Target: fibronectin type-III domain-containing protein, from Bacteroidota: MTKDNFFRIVQRLSAIGRRTILPVIFIAFASLPFACDDDYVLMPKLETLKASDADITSNSALLKGRIIWTGNQKILEYGIELSKNTLFNPSDTNSIKHSPDTGIYAIPFTGLEPGTQYYFKAYVLINTAQVYSQNVEKFTTKSN
Binder: starting nanobody (VHH): EVQLVESGGGLVQAGGSLRLSCVASGINFGNHWIAWYRQPPGNERDWVATILNDLKWYADSVKGRFTVSRDNAKNTLYLQMNSLEPEDTATYYCWDKEEDIWGQGTLVTVSS

Co-folded model of the target and the binder:
């Protein structure tokens, strides 16, 4: 069950792109044109791959994501979120904890309903957030 | 201690066949979600095949040429590789999702 982990993990996006906006009280030492910003967060980039017909049955599917670039983040999980609707509510997730920094990963889902359209998207988990691919893909399970 | 050990890699001419084995110790595979991945020299590790219960899935690049299977009596996962091509050259790894462990890999080199 991944929903408990989902809620605990996605607490805030405020950890993304921290800037040193307020504590520039030492600018007086430097006619520096720049703020000192050591906390830059570079987010991973990933994509959701199209589902292959050969990987789909009446009650299962193998779905794929691809890590294009990790940024400067340590990736903790590589996953797929699956739902019957485009709002992903409710949704189901499945993931792996080990994959190369870049490349294709594959996640099976079982217990699906026959003849049913599903939507899915790739995600990774970093320390404070789930980061999703920009694209959503879809497939329909085969009929019985 | 739980370990996966791959074997069966080697040098083979294009068009040839190899069978890789992944033997588990310290656990039984049972109906675990188990997969083969490969990493070509200097490239990213890519998914090859998955077995879960009786379901089997293959990457498009190997479909029709590769077959994954398991023998639970021998606690062994197999990857039968037929019609090998130079692009199949890689280190092949097995992975058990339930134990979250990888083997150390076995190198396959396909010469033209």
């Amino acid at each position: 069950m991944t929903k408990d982990n989902f809620f605990r993990i996605v607490q805030r996006l405020s950890a993304i792109g921290r800037r040193t906006i307020l504590p520039v009280i030492f600018i007086a030492f430097a006619s520096l044109p720049f703020a000192c910003d050591d906390d830059y967060v570079l987010m991973p980039k990933l994509e959701t791959l199209k589902a292959s017909d050969a990987d789909i049955t009446s009650n299962s599917a193998l779905l794929k994501g691809r890590i294009i670039w990790t940024g400067n983040q340590k990736i903790l999980e590589y996953g797929i979120e699956l739902s019957k609707n485009t709002l992903f509510n409710p949704s189901d997730t499945n993931s792996i904890k080990h994959s190369p920094d870049t490349g294709i990963y594959a996640i099976p889902f079982t217990g699906l309903e026959p003849g049913t359209q599903y939507y899915f998207k790739a995600y990774v988990l970093i320390n404070t957030a789930q980061v999703y691919s920009q694209n959503v893909e879809k497939f329909t399970t085969k009929s019985n | 201690e739980v370990q996966l050990v791959e074997s069966g890699g080697g040098l083979v001419q294009a068009g040839g066949s190899l069978r890789l084995s992944c033997v588990a110790s310290g656990i039984n595979f049972g109906n675990h979600w188990i997969a083969w991945y490969r990493q070509p020299p200097g490239n990213e590790r890519d998914w090859v095949a998955t077995i879960l219960n009786d379901l089997k899935w293959y990457a498009d690049s190997v479909k029709g040429r590769f077959t994954v299977s398991r023998d639970n009596a021998k606690n062994t996962l197999y990857l039968q590789m037929n019609s090998l091509e130079p692009e199949d050259t890689a280190t092949y790894y097995c992975w058990d999702k339930e134990e979250d462990i990888w083997g150390q890999g076995t190198l396959v080199t396909v010469s033209s």

Residues are numbered sequentially along each chain. Every effect described here rests on how a structure prediction model judges the interface; structures and outcomes alike are computed, not measured.

The site lies mostly on the target's β-strands. Its centre is greasy, with Leu62, Ile96, Ala106 and Pro108, and polar residues such as Asp55, Lys64 and His98 lie around it. In the starting model, the binder's Trp33 (CDR1) covers the target's Ile96 and Pro108, while framework Trp47 lies on Leu62, Lys64 and Ala106. From CDR2, Thr50 meets Leu62, Leu52 meets Pro108, and Trp57 spans Asp55, Leu62 and Pro108. In CDR3, Trp95 and Lys97 rest on Ile96, and Asp100 hydrogen-bonds to His98. Framework Trp102 also touches His98. This design is the first incumbent.

## Round 1: W57L and K97I

Two substitutions arrive together. In CDR2, the binder's Trp57 lies against the target's Asp55, Leu62 and Pro108, and its side chain hydrogen-bonds to the backbone of Asp55. In CDR3, the binder's Lys97 rests on the target's Ile96. What happens when both become aliphatic?

The pair is predicted to weaken binding, and the incumbent stays. The model settles on no reliable placement for either new side chain. Leucine is smaller than tryptophan and cannot form its hydrogen bond, which may explain part of the loss; the share due to K97I is unknown.

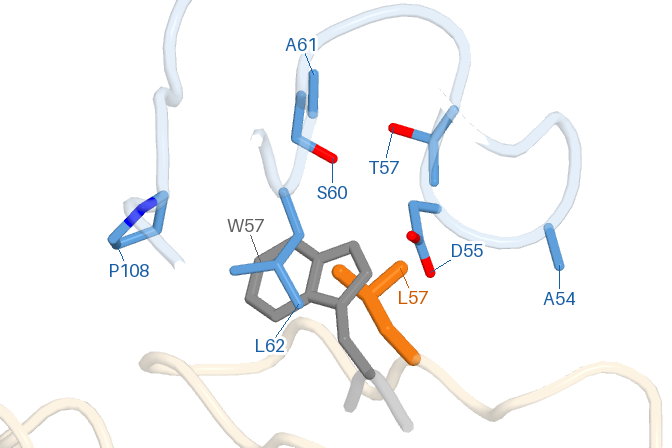
W57L in close-up, with the old side chain in gray, the new one in orange and the target's residues, including Asp55, Leu62 and Pro108, in blue. Dashes in these pictures mark polar contacts in a single prediction; a bond that most other predictions lack is treated as absent in the text.

## Round 2: L52I, L55W and Y58W

All three substitutions fall in CDR2. The binder's Leu52 sits on the target's Pro108, Leu55 only grazes Ser60 and Thr110, and Tyr58 has no lasting contact with the target.

The triple variant is a poorer predicted binder, so the incumbent is kept. None of the new side chains is placed reliably. Two added tryptophans bring a lot of bulk, which may crowd this edge, but the three effects cannot be separated.

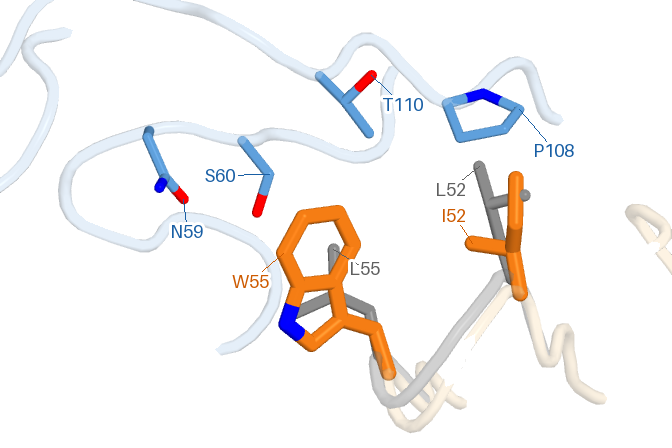
L52I and L55W laid onto the earlier design's pose, near the target's Ser60, Pro108 and Thr110.

## Round 3: L55V

Here the binder's Leu55 changes alone. It makes only slight contact with the target's Ser60 and Thr110.

The variant comes out ahead in the prediction and becomes the new incumbent. Val55 now rests on Ser60, and the whole pose shifts: the binder's Leu52 gains contact with Thr110, while its Asp46 moves close to the target's Asp101, a pairing of like charges. A smaller side chain may simply suit this spot better, though the shift could matter as much.

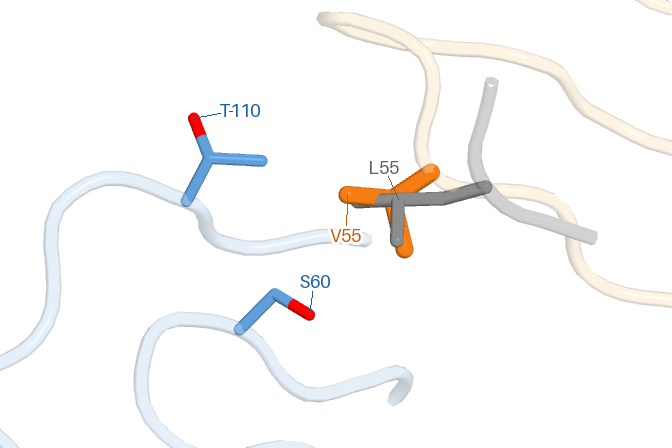
L55V beside the target's Ser60 and Thr110.

## Round 4: L52H and N53R

In the new incumbent, the binder's Leu52 covers the target's Pro108 and Thr110, and its neighbour Asn53 hydrogen-bonds to Thr110. Both change at once.

Predicted affinity decreases sharply, and the incumbent remains. Neither new residue has a dependable position. Histidine is more polar than leucine and so probably a worse partner for Pro108; what the arginine contributes is unclear.

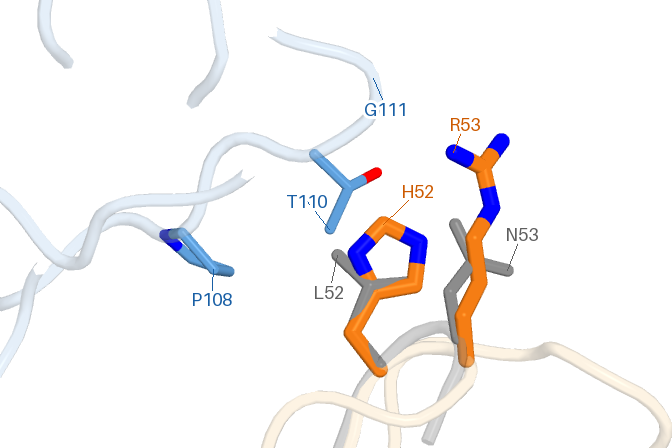
L52H and N53R laid onto the earlier design's pose, near the target's Pro108, Thr110 and Gly111.

## Round 5: L52F and N53E

The same two binder positions change again, this time to an aromatic and an acid. The contacts at stake are the same: Leu52 on the target's Pro108 and Thr110, and Asn53 bonded to Thr110.

Again the variant falls far behind in the prediction, and the incumbent stands. The new contacts cannot be read with confidence. Phenylalanine is greasy but larger than leucine, so size may be the difficulty, unless the glutamate is to blame.

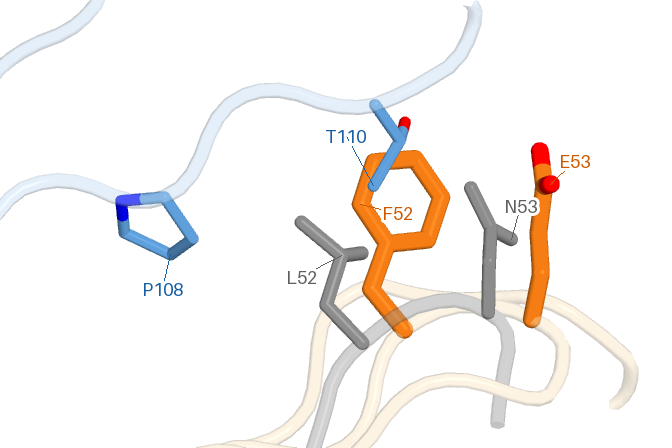
L52F and N53E near the target's Pro108 and Thr110.

## Round 6: T50E

The binder's Thr50, at the start of CDR2, now makes only light contact with the target's Pro108. The single substitution puts a negative charge there.

It is predicted to weaken binding greatly, and the incumbent is unchanged. Glu50 has no trustworthy placement. A charged side chain probably pays a price beside greasy residues such as Leu62 and Pro108.

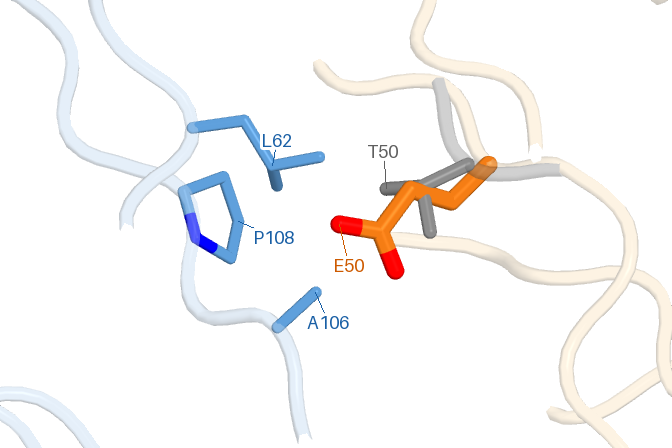
T50E laid onto the earlier design's pose, near the target's Leu62, Ala106 and Pro108.

## Round 7: F29L and D100A

One substitution is in CDR1, where the binder's Phe29 has no lasting contact with the target. The other is in CDR3, where the binder's Asp100 just touches the target's Lys97.

The pair is a far better predicted binder and becomes the incumbent. Leu29 still makes no lasting contact, while Ala100 rests on the target's Lys97. The pose shifts too. The binder's Trp33 gains Ser95, and its Tyr37 gains Ile96 and a side-chain hydrogen bond to the backbone of Ala106. Asp46 leaves the target's Asp101, and Asn53 loses its bond to Thr110. The wider rearrangement is a plausible source of the gain, but neither substitution can be credited alone.

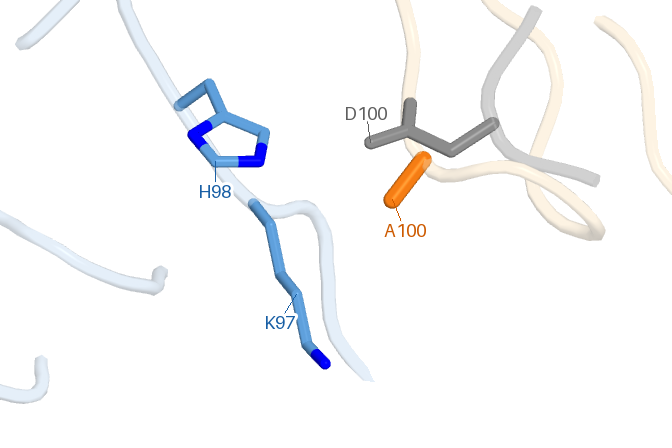
D100A beside the target's Lys97 and His98.

## Round 8: T50S and Y58E

In the current pose the binder's Thr50 lies against the target's Leu62, and Tyr58 skims Asp55. Both CDR2 residues are replaced.

The double variant comes out far behind in the prediction, and the incumbent holds. Neither replacement is placed with confidence. Glu58 would bring a negative charge near the target's Asp55, a likely source of repulsion, though T50S may also contribute.

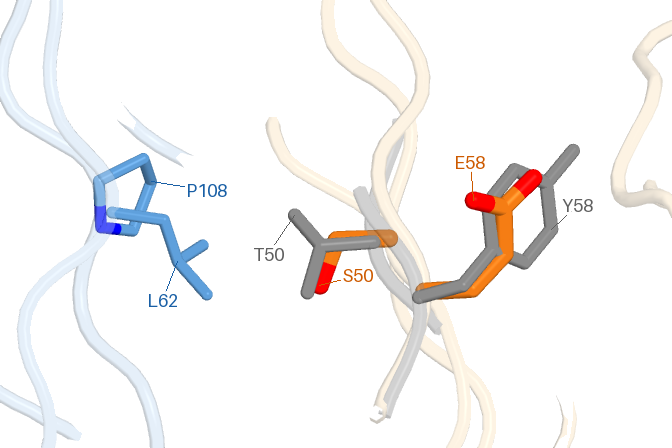
T50S and Y58E laid onto the earlier design's pose, near the target's Leu62 and Pro108.

## Round 9: L52S

This round isolates the binder's Leu52, which covers the target's Pro108 and Thr110.

Serine there is predicted to weaken binding by a wide margin, so the incumbent stays. The model offers no firm position for it. Being small and polar, serine probably cannot replace leucine's greasy contact.

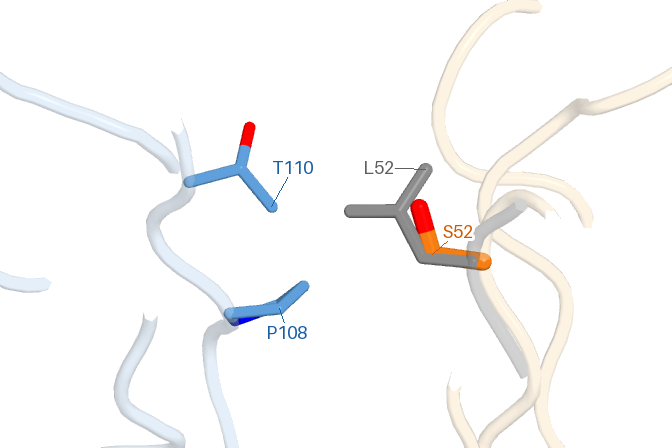
L52S laid onto the earlier design's pose, near the target's Pro108 and Thr110.

## Round 10: T50A

The binder's Thr50, resting on the target's Leu62, changes alone to alanine.

Predicted affinity decreases heavily; the incumbent is retained. Ala50 has no well-defined contacts. Alanine is smaller than threonine, so it may fill the space beside Leu62 less well.

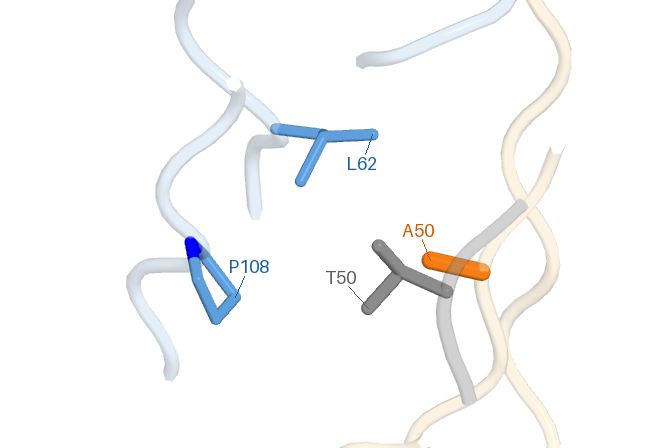
T50A near the target's Leu62 and Pro108.

## Round 11: L52I and W57M

The binder's Leu52 touches the target's Pro108 and Thr110. Its Trp57 spans Asp55, Leu62 and Pro108 and hydrogen-bonds to the backbone of Asp55. Both give way to other greasy residues.

The result is a much poorer predicted binder, and the incumbent persists. Neither side chain settles reliably. Methionine lacks tryptophan's aromatic ring and its hydrogen bond, a probable cost, but L52I changes at the same time.

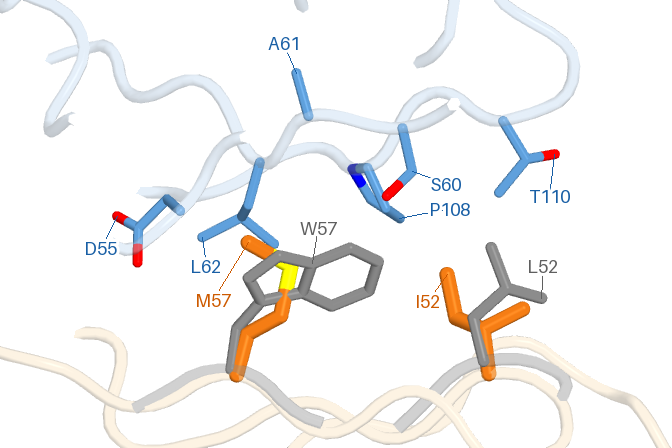
L52I and W57M laid onto the earlier design's pose, near the target's Asp55, Leu62, Pro108 and Thr110.

## Round 12: L52S and Y58F

Serine returns at position 52, opposite the target's Pro108 and Thr110, now joined by phenylalanine in place of the binder's Tyr58, which skims Asp55.

This pair, too, is predicted to weaken binding strongly, leaving the incumbent in place. No new contact is clear. Since L52S alone does similar harm in round 9, it may account for the loss; the effect of Y58F stays hidden.

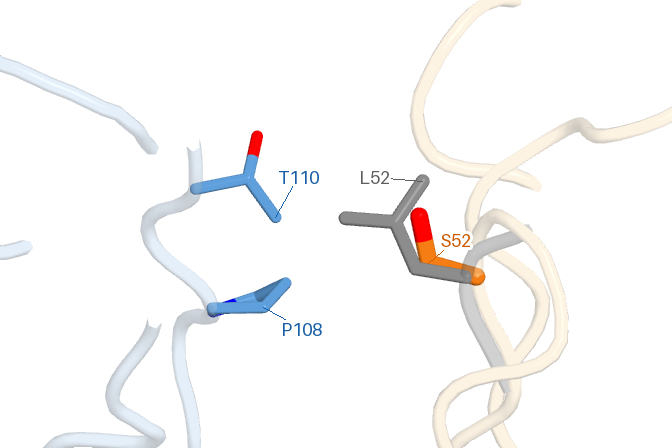
L52S laid onto the earlier design's pose, near the target's Pro108 and Thr110.

## Round 13: L52I

Isoleucine now stands alone at position 52, where the binder's leucine touches the target's Pro108 and Thr110.

Even this mild exchange comes out far behind in the prediction, and the incumbent stays. Ile52 keeps Pro108 but loses Thr110, and the binder's Trp102 loses its contact with the target's Ser99. The two side chains are equally large and similarly greasy, so shape is the likelier cause.

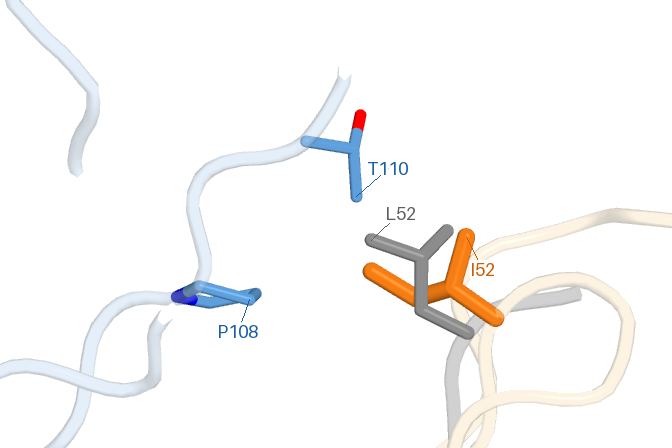
L52I near the target's Pro108 and Thr110.

## Round 14: L52V, W57F and A100S

Three binder residues change: Leu52 on the target's Pro108 and Thr110; Trp57 on Asp55, Leu62 and Pro108, with its bond to the Asp55 backbone; and Ala100 on Lys97.

Predicted affinity decreases by a large margin, so the incumbent remains. All three new side chains lack a reliable pose. Valine and phenylalanine are smaller than the residues they replace, which may cost contact, but the blame cannot be divided.

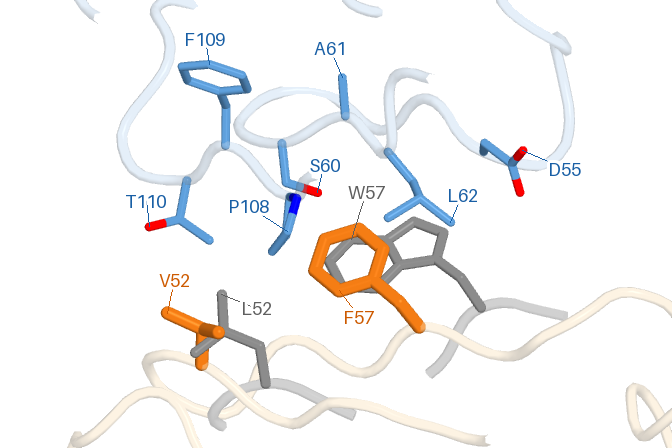
L52V and W57F near the target's Asp55, Leu62, Pro108 and Thr110.

## Round 15: E98K

The binder's Glu98, in CDR3, has no lasting contact with the target. The substitution reverses its charge.

The prediction is essentially unchanged, and the incumbent is kept. Lys98 finds no lasting contact either, although the binder's Trp102 loses Ser99. With no partner nearby, the charge probably matters little here.

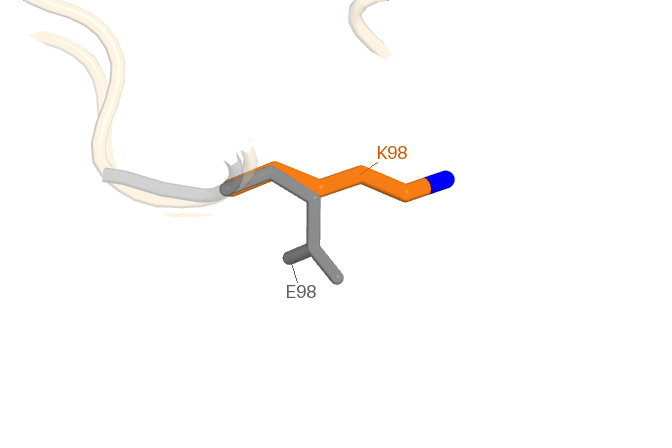
E98K, with no target residue close enough to be drawn.

## Round 16: W33L and K97R

The binder's Trp33 covers the target's Asn94, Ser95, Ile96, Ile107 and Pro108. Its Lys97 now hydrogen-bonds to Asn94 and to the backbone of Ser95. Both change together.

The variant is a far poorer predicted binder, and the incumbent stands. Neither replacement is placed dependably. Leucine is too small to cover as much surface as tryptophan, a likely cause, while arginine keeps the positive charge; its own effect is not isolated.

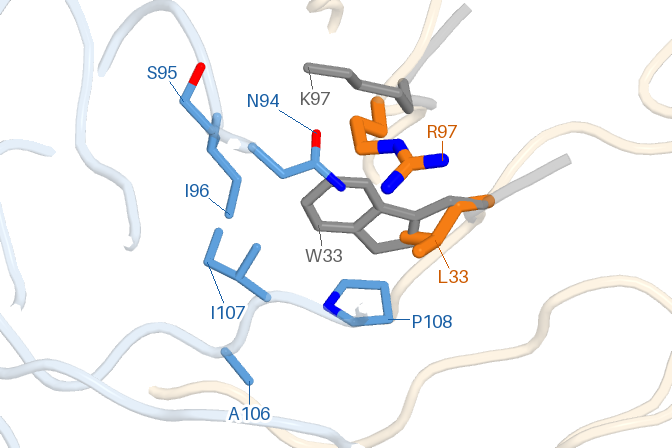
W33L and K97R laid onto the earlier design's pose, near the target's Asn94, Ser95, Ile96 and Pro108.

## Round 17: V55T, Y58H and A100S

The binder's Val55 lightly touches the target's Ser60, Tyr58 skims Asp55, and Ala100 rests on Lys97. All three become more polar or stay so.

Together they are predicted to strengthen binding, and the variant becomes the incumbent. Thr55 and His58 keep the same light contacts. Ser100 stays on Lys97, and its backbone gains a hydrogen bond to His98. Trp102 loses its contact with Ser99 and its bond to the backbone of the target's Lys97. The new bond may help, but the contacts do not show which substitution matters.

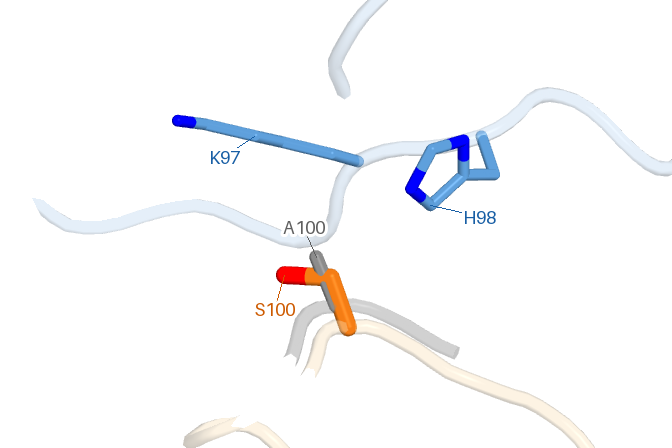
A100S beside the target's Lys97 and His98.

## The overall best

The round 17 variant is the best design, and a far better predicted binder than the start. It differs by F29L, L55T, Y58H and D100S.

Final design: EVQLVESGGGLVQAGGSLRLSCVASGINLGNHWIAWYRQPPGNERDWVATILNDTKWHADSVKGRFTVSRDNAKNTLYLQMNSLEPEDTATYYCWDKEESIWGQGTLVTVSS

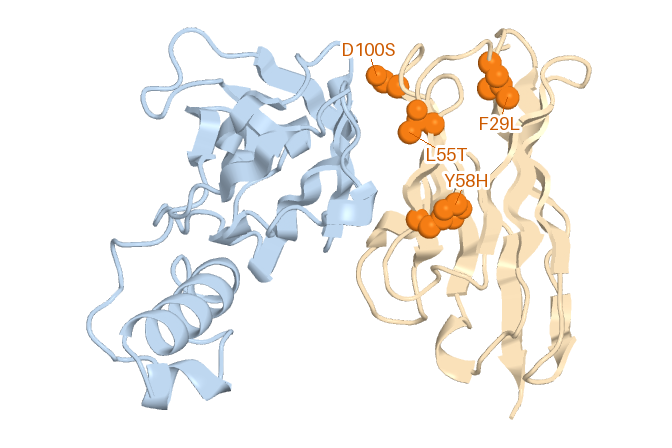
The whole final complex, with the target in pale blue, the binder in pale orange and the side chains that differ from the start as orange spheres.

## What this target wants from a binder

The predictions favor a greasy, closely fitted centre. Position 52 gives the clearest lesson: keep leucine. Isoleucine and serine each do great harm alone, and every group containing histidine, phenylalanine or valine there also loses. Position 50 favors threonine, since alanine and glutamate each fail alone; serine fails only in company.

Large aromatics appear to suit positions 33 and 57. Trp33 covers the strand around the target's Ile96, and Trp57 joins greasy contact to a hydrogen bond with the Asp55 backbone. Every replacement of either comes with other changes, so this advice is less certain. The same caution applies to Lys97, which bonds to the target's Asn94 and Ser95.

Around this centre, the final model also shows framework Trp47 on Leu62 and Ala106, Tyr37 and Asp46 bonded to the backbone of the target's Ala106 and Ile104, and Lys63 in a salt bridge with Asp55. None of these four is varied, so keeping them is a sensible default rather than a demonstrated need.

The edge is more tolerant. Position 55 favors valine over leucine, and threonine is acceptable within a winning group. Position 100 seems to suit a small residue, alanine or serine, although serine also appears in a losing group. Histidine at 58 belongs to a winning group, while tryptophan, glutamate and phenylalanine appear only in losing ones. Position 98 seems indifferent to charge.

What to avoid, then, is charge at position 50, any replacement of Leu52, and, more tentatively, shrinking the tryptophans at 33 and 57.